# Fitting a nanobody to a hydrophobic face of PTS sugar transporter subunit IIA

This site on the PTS sugar transporter subunit IIA from Lactobacillales is largely hydrophobic. Flexible methionines, leucines and phenylalanines offer plenty of surface to bury, but few polar side chains to set a partner's orientation. A binder has to match the shape of that surface without stranding its own polar groups away from water.

Target sequence: MNLKQAFIENDSIRLGLSADTWQEAVQLAVQPLIDSGAVTSAYYDAIIASTEKYGPYYVLMPGMAMPHAEEGRGVTRNAFALVTLTKAVTFSAGKEVSFLLTLAATDPSIHTTVAIP

Starting nanobody (VHH): EVQLVESGGGLVQTGGSLRLSCTASGSIDDLIFLGWYRQVPGTQYELVAGIFIGDKIHYEDSVKGRFTISRDNAKNTLYLQMNSLKPEDTGMYYCAGLDLDSFPSSWGQGTQVTVSS

Co-folded model of the target and the binder:
Amino acid sequence: MNLKQAFIENDSIRLGLSADTWQEAVQLAVQPLIDSGAVTSAYYDAIIASTEKYGPYYVLMPGMAMPHAEEGRGVTRNAFALVTLTKAVTFSAGKEVSFLLTLAATDPSIHTTVAIP
Amino acid sequence: EVQLVESGGGLVQTGGSLRLSCTASGSIDDLIFLGWYRQVPGTQYELVAGIFIGDKIHYEDSVKGRFTISRDNAKNTLYLQMNSLKPEDTGMYYCAGLDLDSFPSSWGQGTQVTVSS
């Protein structure tokens, strides 16, 4: 899988967006993939559900999250999207996020490798 | 696993310049993210500047126009040119990277930047 090619071909990089809640931030982060057809809105719902179940396990670095669900429901093909926010949005446990890299993979093992560290 | 080593920090007067370097133990060509964080005493880590996949560059608002991030893939090295330094730029600067094969993220040990008034 060529990550650079996947980003370039899918027009999946959106910078300087705004969100008031973490749910809005996740929606913005998934939207490029919905727009390209790489995922359906079911994947957004799955990410929300996983976040509510486990907390924001996908905050991998200060200020940066990699939203993904514990399973790839609604994923049609492998894809990534990058969204940046002009102001950080607070996730639970006081985690601030300004950069969201959305992961969508058709291989279930990728979701489990990343989903629960 | 990519190992990162920072250098180039030091003591400088307000208005001065420093260039930070971060040398990686392996290729940086295909990283999802490679960038500089800083921790100002008593605060959370702050993303100062980053290069995201697709060569998209982000700067924290307070450093825009003063700092320049760049990389040399042949030397596996990331740079931060810091001009017009201010006392509020004082902190420990860390190089950090994210790779799909390396979860969690890789971090250097940091280099101290101190800007005297």
């Amino acid at each position: 899988m060529n990550l650079k090619q996947a980003f370039i071909e899918n027009d999946s990089i959106r910078l300087g967006l705004s969100a008031d809640t973490w749910q809005e931030a996740v929606q913005l982060a998934v939207q490029p993939l919905i727009d390209s057809g790489a995922v359906t809105s079911a994947y957004y719902d799955a990410i929300i559900a996983s976040t509510e179940k486990y907390g924001p396990y996908y905050v991998l670095m200060p200020g940066m999250a990699m939203p993904h669900a514990e399973e790839g429901r609604g994923v049609t093909r492998n894809a990534f999207a990058l969204v940046t926010l002009t102001k950080a949005v607070t996730f639970s446990a006081g985690k601030e996020v300004s950069f969201l890299l959305t992961l969508a993979a058709t291989d279930p093992s990728i979701h489990t490798t990343v989903a629960i560290p | 696993e990519v190992q990162l080593v920072e250098s180039g920090g030091g003591l400088v007067q307000t208005g001065g310049s420093l260039r930070l370097s971060c040398t990686a133990s392996g290729s940086i060509d295909d990283l999802i993210f490679l960038g500089w964080y800083r921790q100002v005493p008593g605060t959370q880590y702050e993303l100062v500047a980053g290069i995201f996949i697709g060569d998209k560059i982000h700067y924290e608002d307070s450093v825009k126009g003063r700092f320049t991030i760049s990389r040399d893939n042949a030397k596996n090295t990331l740079y931060l040119q810091m001009n017009s330094l201010k006392p509020e730029d004082t902190g420990m600067y860390y190089c950090a990277g994210l790779d799909l094969d390396s979860f969690p993220s890789s971090w250097g040990q940091g280099t101290q930047v101190t800007v005297s008034s």

All structures and binding effects described here come from computation rather than measurement. Numbering runs sequentially along each chain and follows no antibody scheme.

At the start, binder Phe33, Tyr37, Tyr45, Ser105 and Trp107 gather around the target loop containing Met61, Pro62 and Met64. CDR2 spans the target's first helix and neighbouring strands, while CDR3 reaches target Leu3, Leu60, Met66, Phe80 and Val114. Each variant is compared with the parent, meaning the best design up to that point.

## Phenylalanine 33 to glutamine

This CDR1 mutation is predicted to weaken binding and is not kept. The parent's ring lies against target Met61 and Met64, whereas glutamine meets target Phe99 in a shifted pose. Binder Tyr37 loses its packing and backbone hydrogen bond with target Pro62, and binder Phe52 leaves Met64. The ring probably helps seat the methionine loop in a way a polar amide cannot.

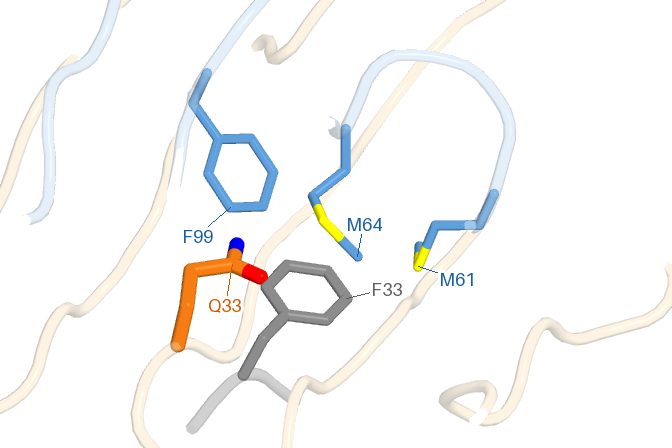
Phenylalanine 33 to glutamine, with the old side chain in gray, the new one in orange and target Met61, Met64 and Phe99 in blue. Here and below, any dashes link polar atoms that lie close in one sampled model; the text follows the consensus of the predictions, so the two can differ.

## Lysine 56 to isoleucine and leucine 100 to valine

Predicted affinity rises, and this variant becomes the parent. In CDR2, lysine touches only target Ile13, while isoleucine also reaches Leu15 and Leu82, a nonpolar strand patch that plausibly suits an uncharged side chain. In CDR3, the shorter valine keeps target Phe80 but gives up Leu3. The gain belongs to the pair.

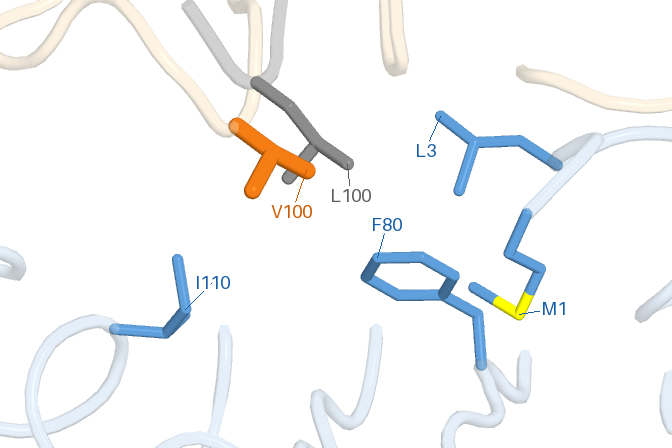
Leucine 100 to valine, beside target Met1, Leu3, Phe80 and Ile110.

## Isoleucine 56 to lysine and isoleucine 57 to threonine

This CDR2 variant is inferior by the score, so both isoleucines stay. Lysine retains target Ile13 but loses Leu15 and Leu82, and binder Phe52 separates from target Met64. Neither residue at position 57 makes a lasting target contact. The result supports a role for Ile56, although an indirect effect of threonine remains possible.

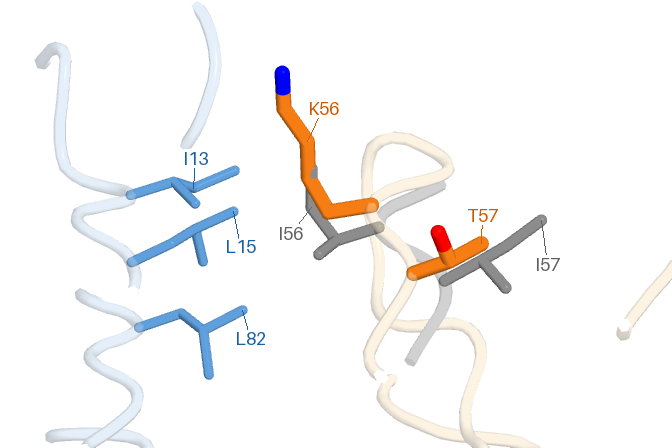
Isoleucine 56 to lysine and isoleucine 57 to threonine, with target Ile13, Leu15 and Leu82.

## Phenylalanine 33 to tyrosine and aspartate 55 to asparagine

Together these are predicted to destabilize the complex greatly, and the parent stands. Tyrosine holds target Met61, but both it and binder Phe52 miss target Met64, which binder Leu98 now touches. In CDR2, asparagine loses aspartate's marginal contact with target Lys4. Either a poorly accommodated hydroxyl or the loss of negative charge near that lysine could contribute.

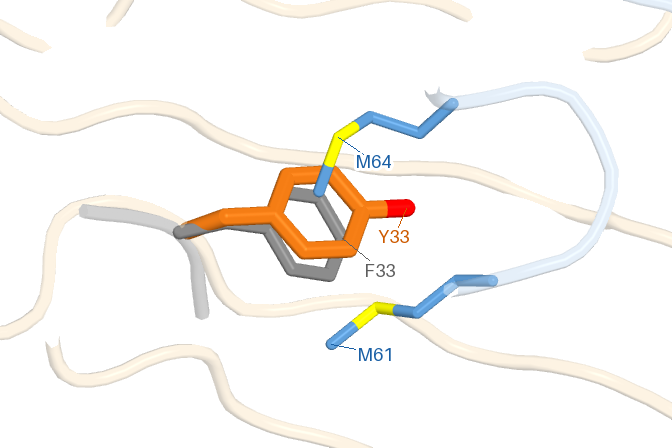
Phenylalanine 33 to tyrosine, near target Met61 and Met64.

## Isoleucine 56 to tryptophan and valine 100 to tryptophan

Predicted affinity is essentially unchanged, and neither mutation is adopted. Trp56 covers target Ile13, Leu15 and Leu82, just as isoleucine does. Trp100 adds target Leu3 to Phe80, and binder Asp55 forms a salt bridge with target Lys4. There seems to be room for large rings here, but the added contacts bring no net benefit.

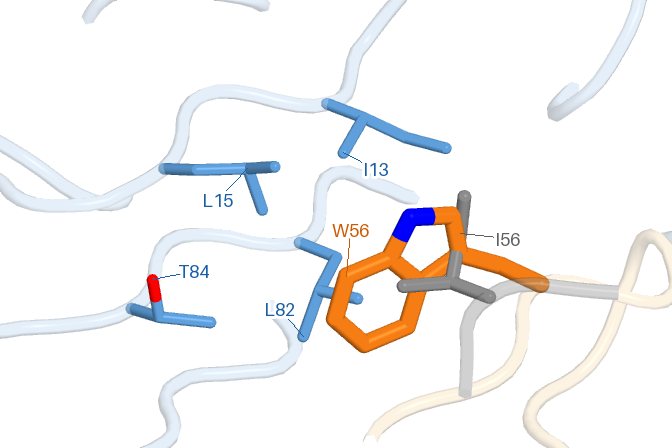
Isoleucine 56 to tryptophan, with target Ile13, Leu15, Leu82 and Thr84.

## Isoleucine 53 to tyrosine

Predicted affinity falls with this CDR2 mutation, which is dropped. Isoleucine rests on Leu3, Lys4 and Phe7 of the target helix, and tyrosine keeps Leu3 and Lys4 but loses Phe7. A compact, branched side chain probably fits this helical surface better than a long, flat ring.

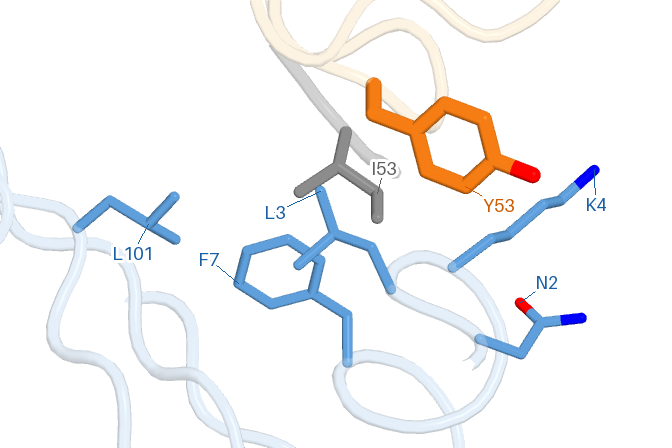
Isoleucine 53 to tyrosine, among target Asn2, Leu3, Lys4, Phe7 and Leu101.

## Aspartate 29 to valine, glycine 54 to leucine, isoleucine 56 to threonine and alanine 96 to proline

By the score this variant is about level with the parent, which is retained. In CDR2, Leu54 spreads over target Lys4, Phe7, Ile8 and Ile13, while Thr56 keeps only Leu15. In CDR3, Pro96 and Leu98 engage target Met61 as Ser105 lets go. Position 29 in CDR1 has no stable contact either way. Gains and losses may cancel.

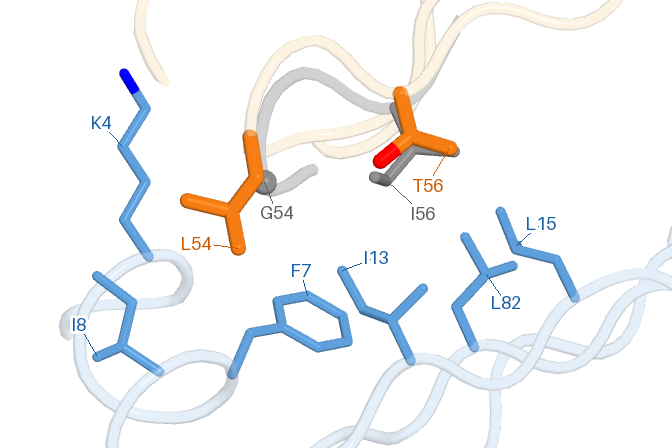
Isoleucine 56 to threonine and glycine 54 to leucine, with target Lys4, Phe7, Ile8, Ile13, Leu15 and Leu82.

## Isoleucine 32 to proline, phenylalanine 33 to tryptophan, isoleucine 56 to valine and serine 105 to lysine

This set is predicted to weaken binding sharply and is discarded. Proline loses CDR1's contact with target Leu101, tryptophan trades target Met64 for Phe99, and valine keeps only target Leu82. Lys105 leaves target Met61 for Leu60, hydrogen bonding to its backbone. Binder His58 gains target Thr84, but binder Leu47, Phe52 and Val100 all lose contacts. Such widespread change cannot be assigned to one mutation.

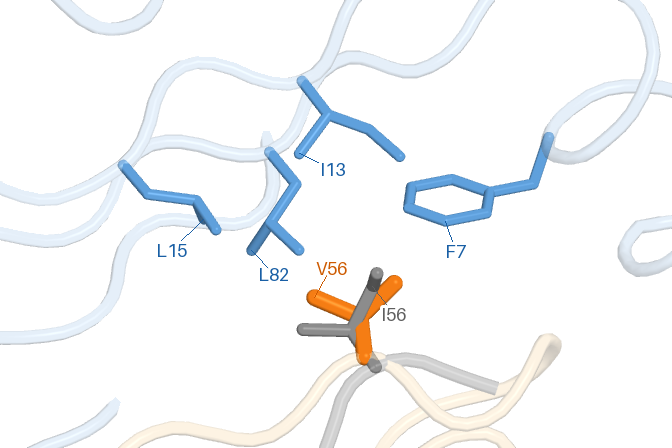
Isoleucine 56 to valine, beside target Phe7, Ile13, Leu15 and Leu82.

## Aspartate 29 to glutamate, aspartate 55 to glutamate, isoleucine 56 to methionine and leucine 98 to glycine

The variant is far inferior by the score and is set aside. It cannot be placed reliably on the target, so its contacts are unknown. Glycine removes a side chain that touches target Leu60 in the parent and may loosen CDR3, but this is conjecture.

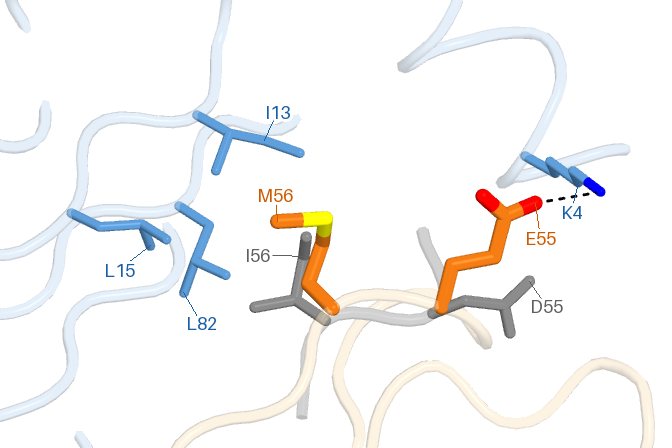
Isoleucine 56 to methionine and aspartate 55 to glutamate, with target Lys4, Ile13, Leu15 and Leu82.

## Alanine 96 to arginine and serine 105 to arginine

Predicted affinity falls steeply, leaving the parent in place. Both small CDR3 residues lie by target Met61, with alanine only grazing it. No dependable binding geometry emerges for the variant, though two long, positively charged side chains would plausibly crowd this nonpolar loop and repel each other.

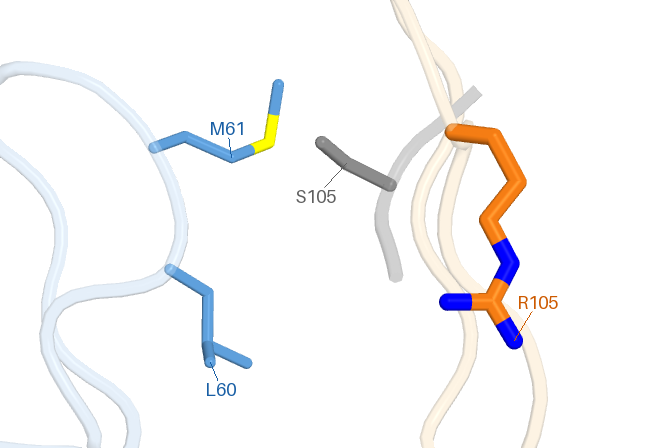
Serine 105 to arginine near target Leu60 and Met61, with the variant overlaid on the parent's pose.

## Phenylalanine 33 to leucine and isoleucine 53 to phenylalanine

These mutations are predicted to destabilize the complex severely, and neither is kept. The parent's residues touch the target's methionine loop and first helix, respectively. The new arrangement is too uncertain to interpret, but the outcome agrees with the earlier losses from replacing Phe33 or putting a ring at position 53.

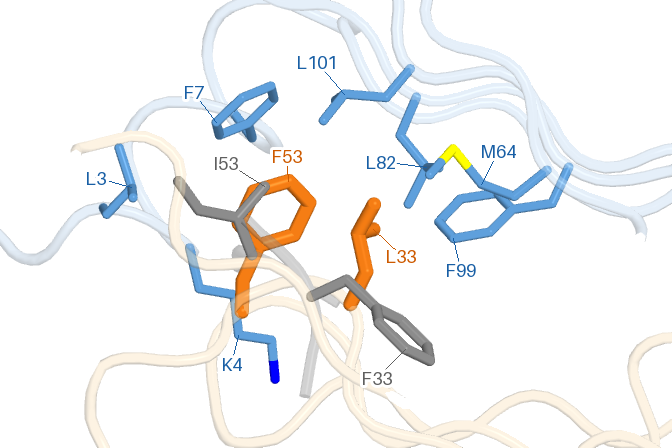
Isoleucine 53 to phenylalanine and phenylalanine 33 to leucine, with target Leu3, Lys4, Phe7, Met64, Leu82, Phe99 and Leu101.

## Aspartate 29 to leucine, histidine 58 to tyrosine, alanine 96 to glutamine and leucine 98 to threonine

The parent is far superior by the score and carries on. Its His58, in CDR2, lies against target Phe99, its Leu98 meets target Leu60, and its Ala96 skims target Met61. The variant has no trustworthy pose for comparison. Added polarity beside the methionine loop is one possible cause.

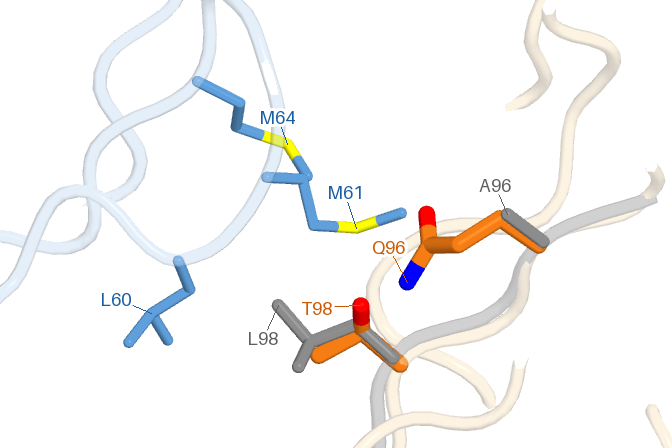
Leucine 98 to threonine and alanine 96 to glutamine, overlaid on the parent's pose beside target Leu60, Met61 and Met64.

## Isoleucine 32 to aspartate, isoleucine 53 to valine, glycine 54 to leucine and aspartate 101 to phenylalanine

This combination is predicted to strengthen binding and becomes the parent. In CDR3, Phe101 reaches target Phe80 and Val114, where aspartate has no steady partner. Val53 preserves the contacts with target Leu3, Lys4 and Phe7, Leu54 leans on Lys4, and position 32 moves from target Leu101 to Leu3.

The pose shifts, bringing binder Phe33 to target Phe99, binder Phe52 to target Phe7, and binder His58 into a hydrogen bond with target Ser98. Binder Val100 and Phe103 lose target Phe80 and Met66, respectively. Burial of the new ring is an attractive explanation, but no variant isolates it.

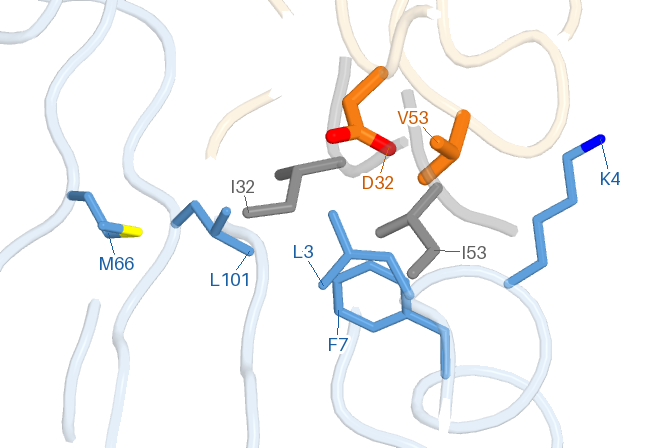
Isoleucine 53 to valine and isoleucine 32 to aspartate, with target Leu3, Lys4, Phe7, Met66 and Leu101.

## Histidine 58 to asparagine

Predicted affinity rises, and the mutation is carried forward. Asparagine stays against target Phe99 but exchanges histidine's hydrogen bond to target Ser98 for one to the backbone of target Leu85. The small amide may meet that strand with better geometry, enough to offset binder Val53 losing target Leu3 and binder Ile56 losing target Leu15.

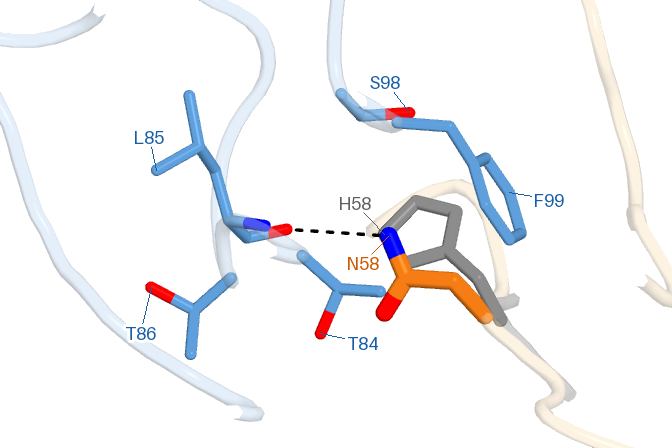
Histidine 58 to asparagine, among target Thr84, Leu85, Thr86, Ser98 and Phe99.

## Isoleucine 56 to leucine and leucine 98 to phenylalanine

The pair is predicted to weaken binding greatly and is not adopted. Position 56 still touches target Ile13 and Leu82, while position 98 keeps target Met61 and swaps Leu60 for Met64. A rigid ring may fit the loop poorly, but these modest contact changes do not explain so large a loss.

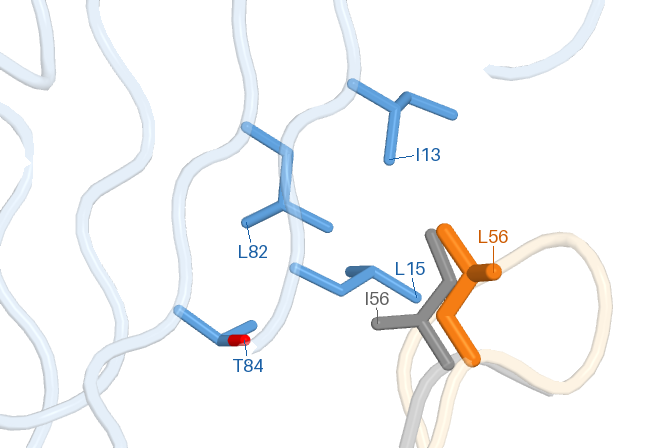
Isoleucine 56 to leucine, with target Ile13, Leu15, Leu82 and Thr84.

## Leucine 34 to methionine and serine 102 to threonine

Predicted affinity holds about steady, and the parent remains. Neither position 34 in CDR1 nor position 102 in CDR3 consistently touches the target before or after, which fits a neutral result for conservative mutations.

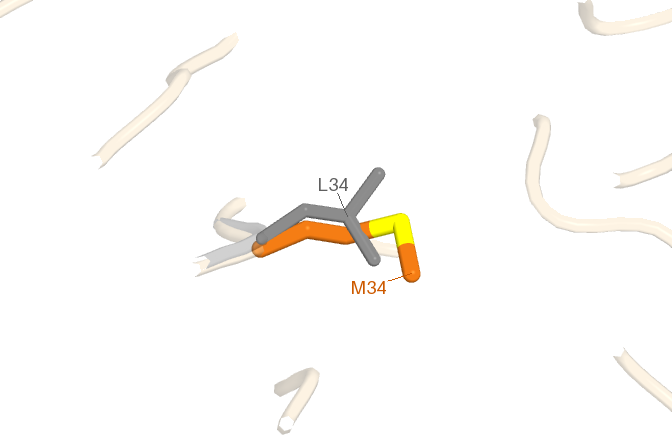
Leucine 34 to methionine, with no target residue near enough to show.

## Aspartate 32 to glutamate, alanine 96 to asparagine, leucine 98 to valine and valine 100 to isoleucine

This variant is far inferior by the score and is not kept. The nanobody adopts a different pose. Position 98 abandons target Leu60 and Met61 for Leu103 and Val114. Position 100 leaves target Leu60, Met66 and Leu101 for Asn78, Ala79 and Phe80, with a backbone hydrogen bond to Asn78. Glu32 adds target Phe80, and Asn96 merely brushes target Thr113. The new contacts apparently cannot repay the departure of these CDR3 residues from the methionine loop.

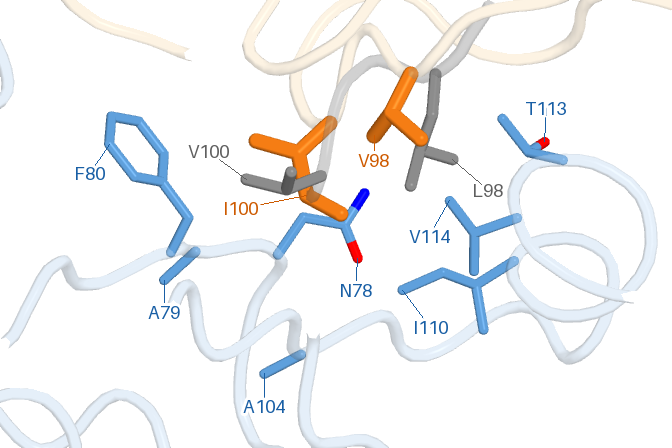
Valine 100 to isoleucine and leucine 98 to valine, with the parent overlaid on the new pose beside target Asn78, Ala79, Phe80, Ala104, Ile110, Thr113 and Val114.

## The resulting design and what the target favors

The best design overall is: EVQLVESGGGLVQTGGSLRLSCTASGSIDDLDFLGWYRQVPGTQYELVAGIFVLDIINYEDSVKGRFTISRDNAKNTLYLQMNSLKPEDTGMYYCAGLDVFSFPSSWGQGTQVTVSS

It carries isoleucine 32 to aspartate, isoleucine 53 to valine, glycine 54 to leucine, lysine 56 to isoleucine, histidine 58 to asparagine, leucine 100 to valine and aspartate 101 to phenylalanine. It is far superior to the start by the score, and its interface is predicted with confidence.

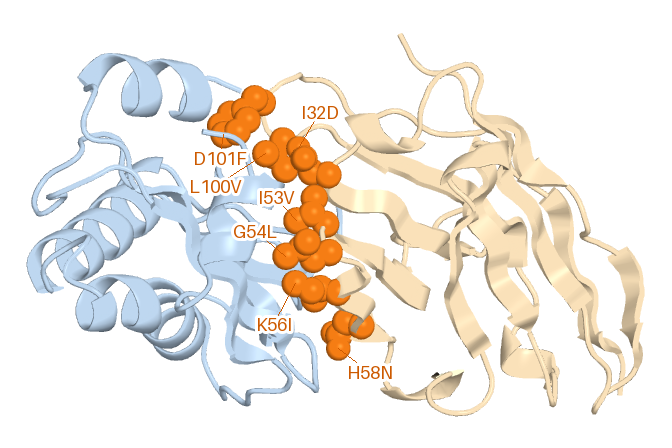
The whole complex, with the target pale blue, the binder pale orange and side chains that differ from the start as orange spheres.

The predictions favor close hydrophobic cover of the target's methionine loop by binder Phe33 and Leu98, supported by framework Tyr37, Tyr45, Leu47 and Trp107, which are never varied. In CDR2, around the central Phe52, they favor a compact aliphatic residue at 53 against the helix and asparagine at 58 for a hydrogen bond to the target backbone. Nonpolar Leu54, Ile56 and Val100 extend the interface, and Phe101 covers target Phe80 and Val114, though these and Asp32 are supported only in combinations.

The predictions argue against glutamine at 33 and tyrosine at 53 most directly. Every other replacement of Phe33, every replacement of Leu98, larger polar residues at 96 and positive charges at 105 also accompany large predicted losses, always alongside other mutations. The favored course is to keep Phe33 and Leu98, with small residues at 96 and 105 beside target Met61.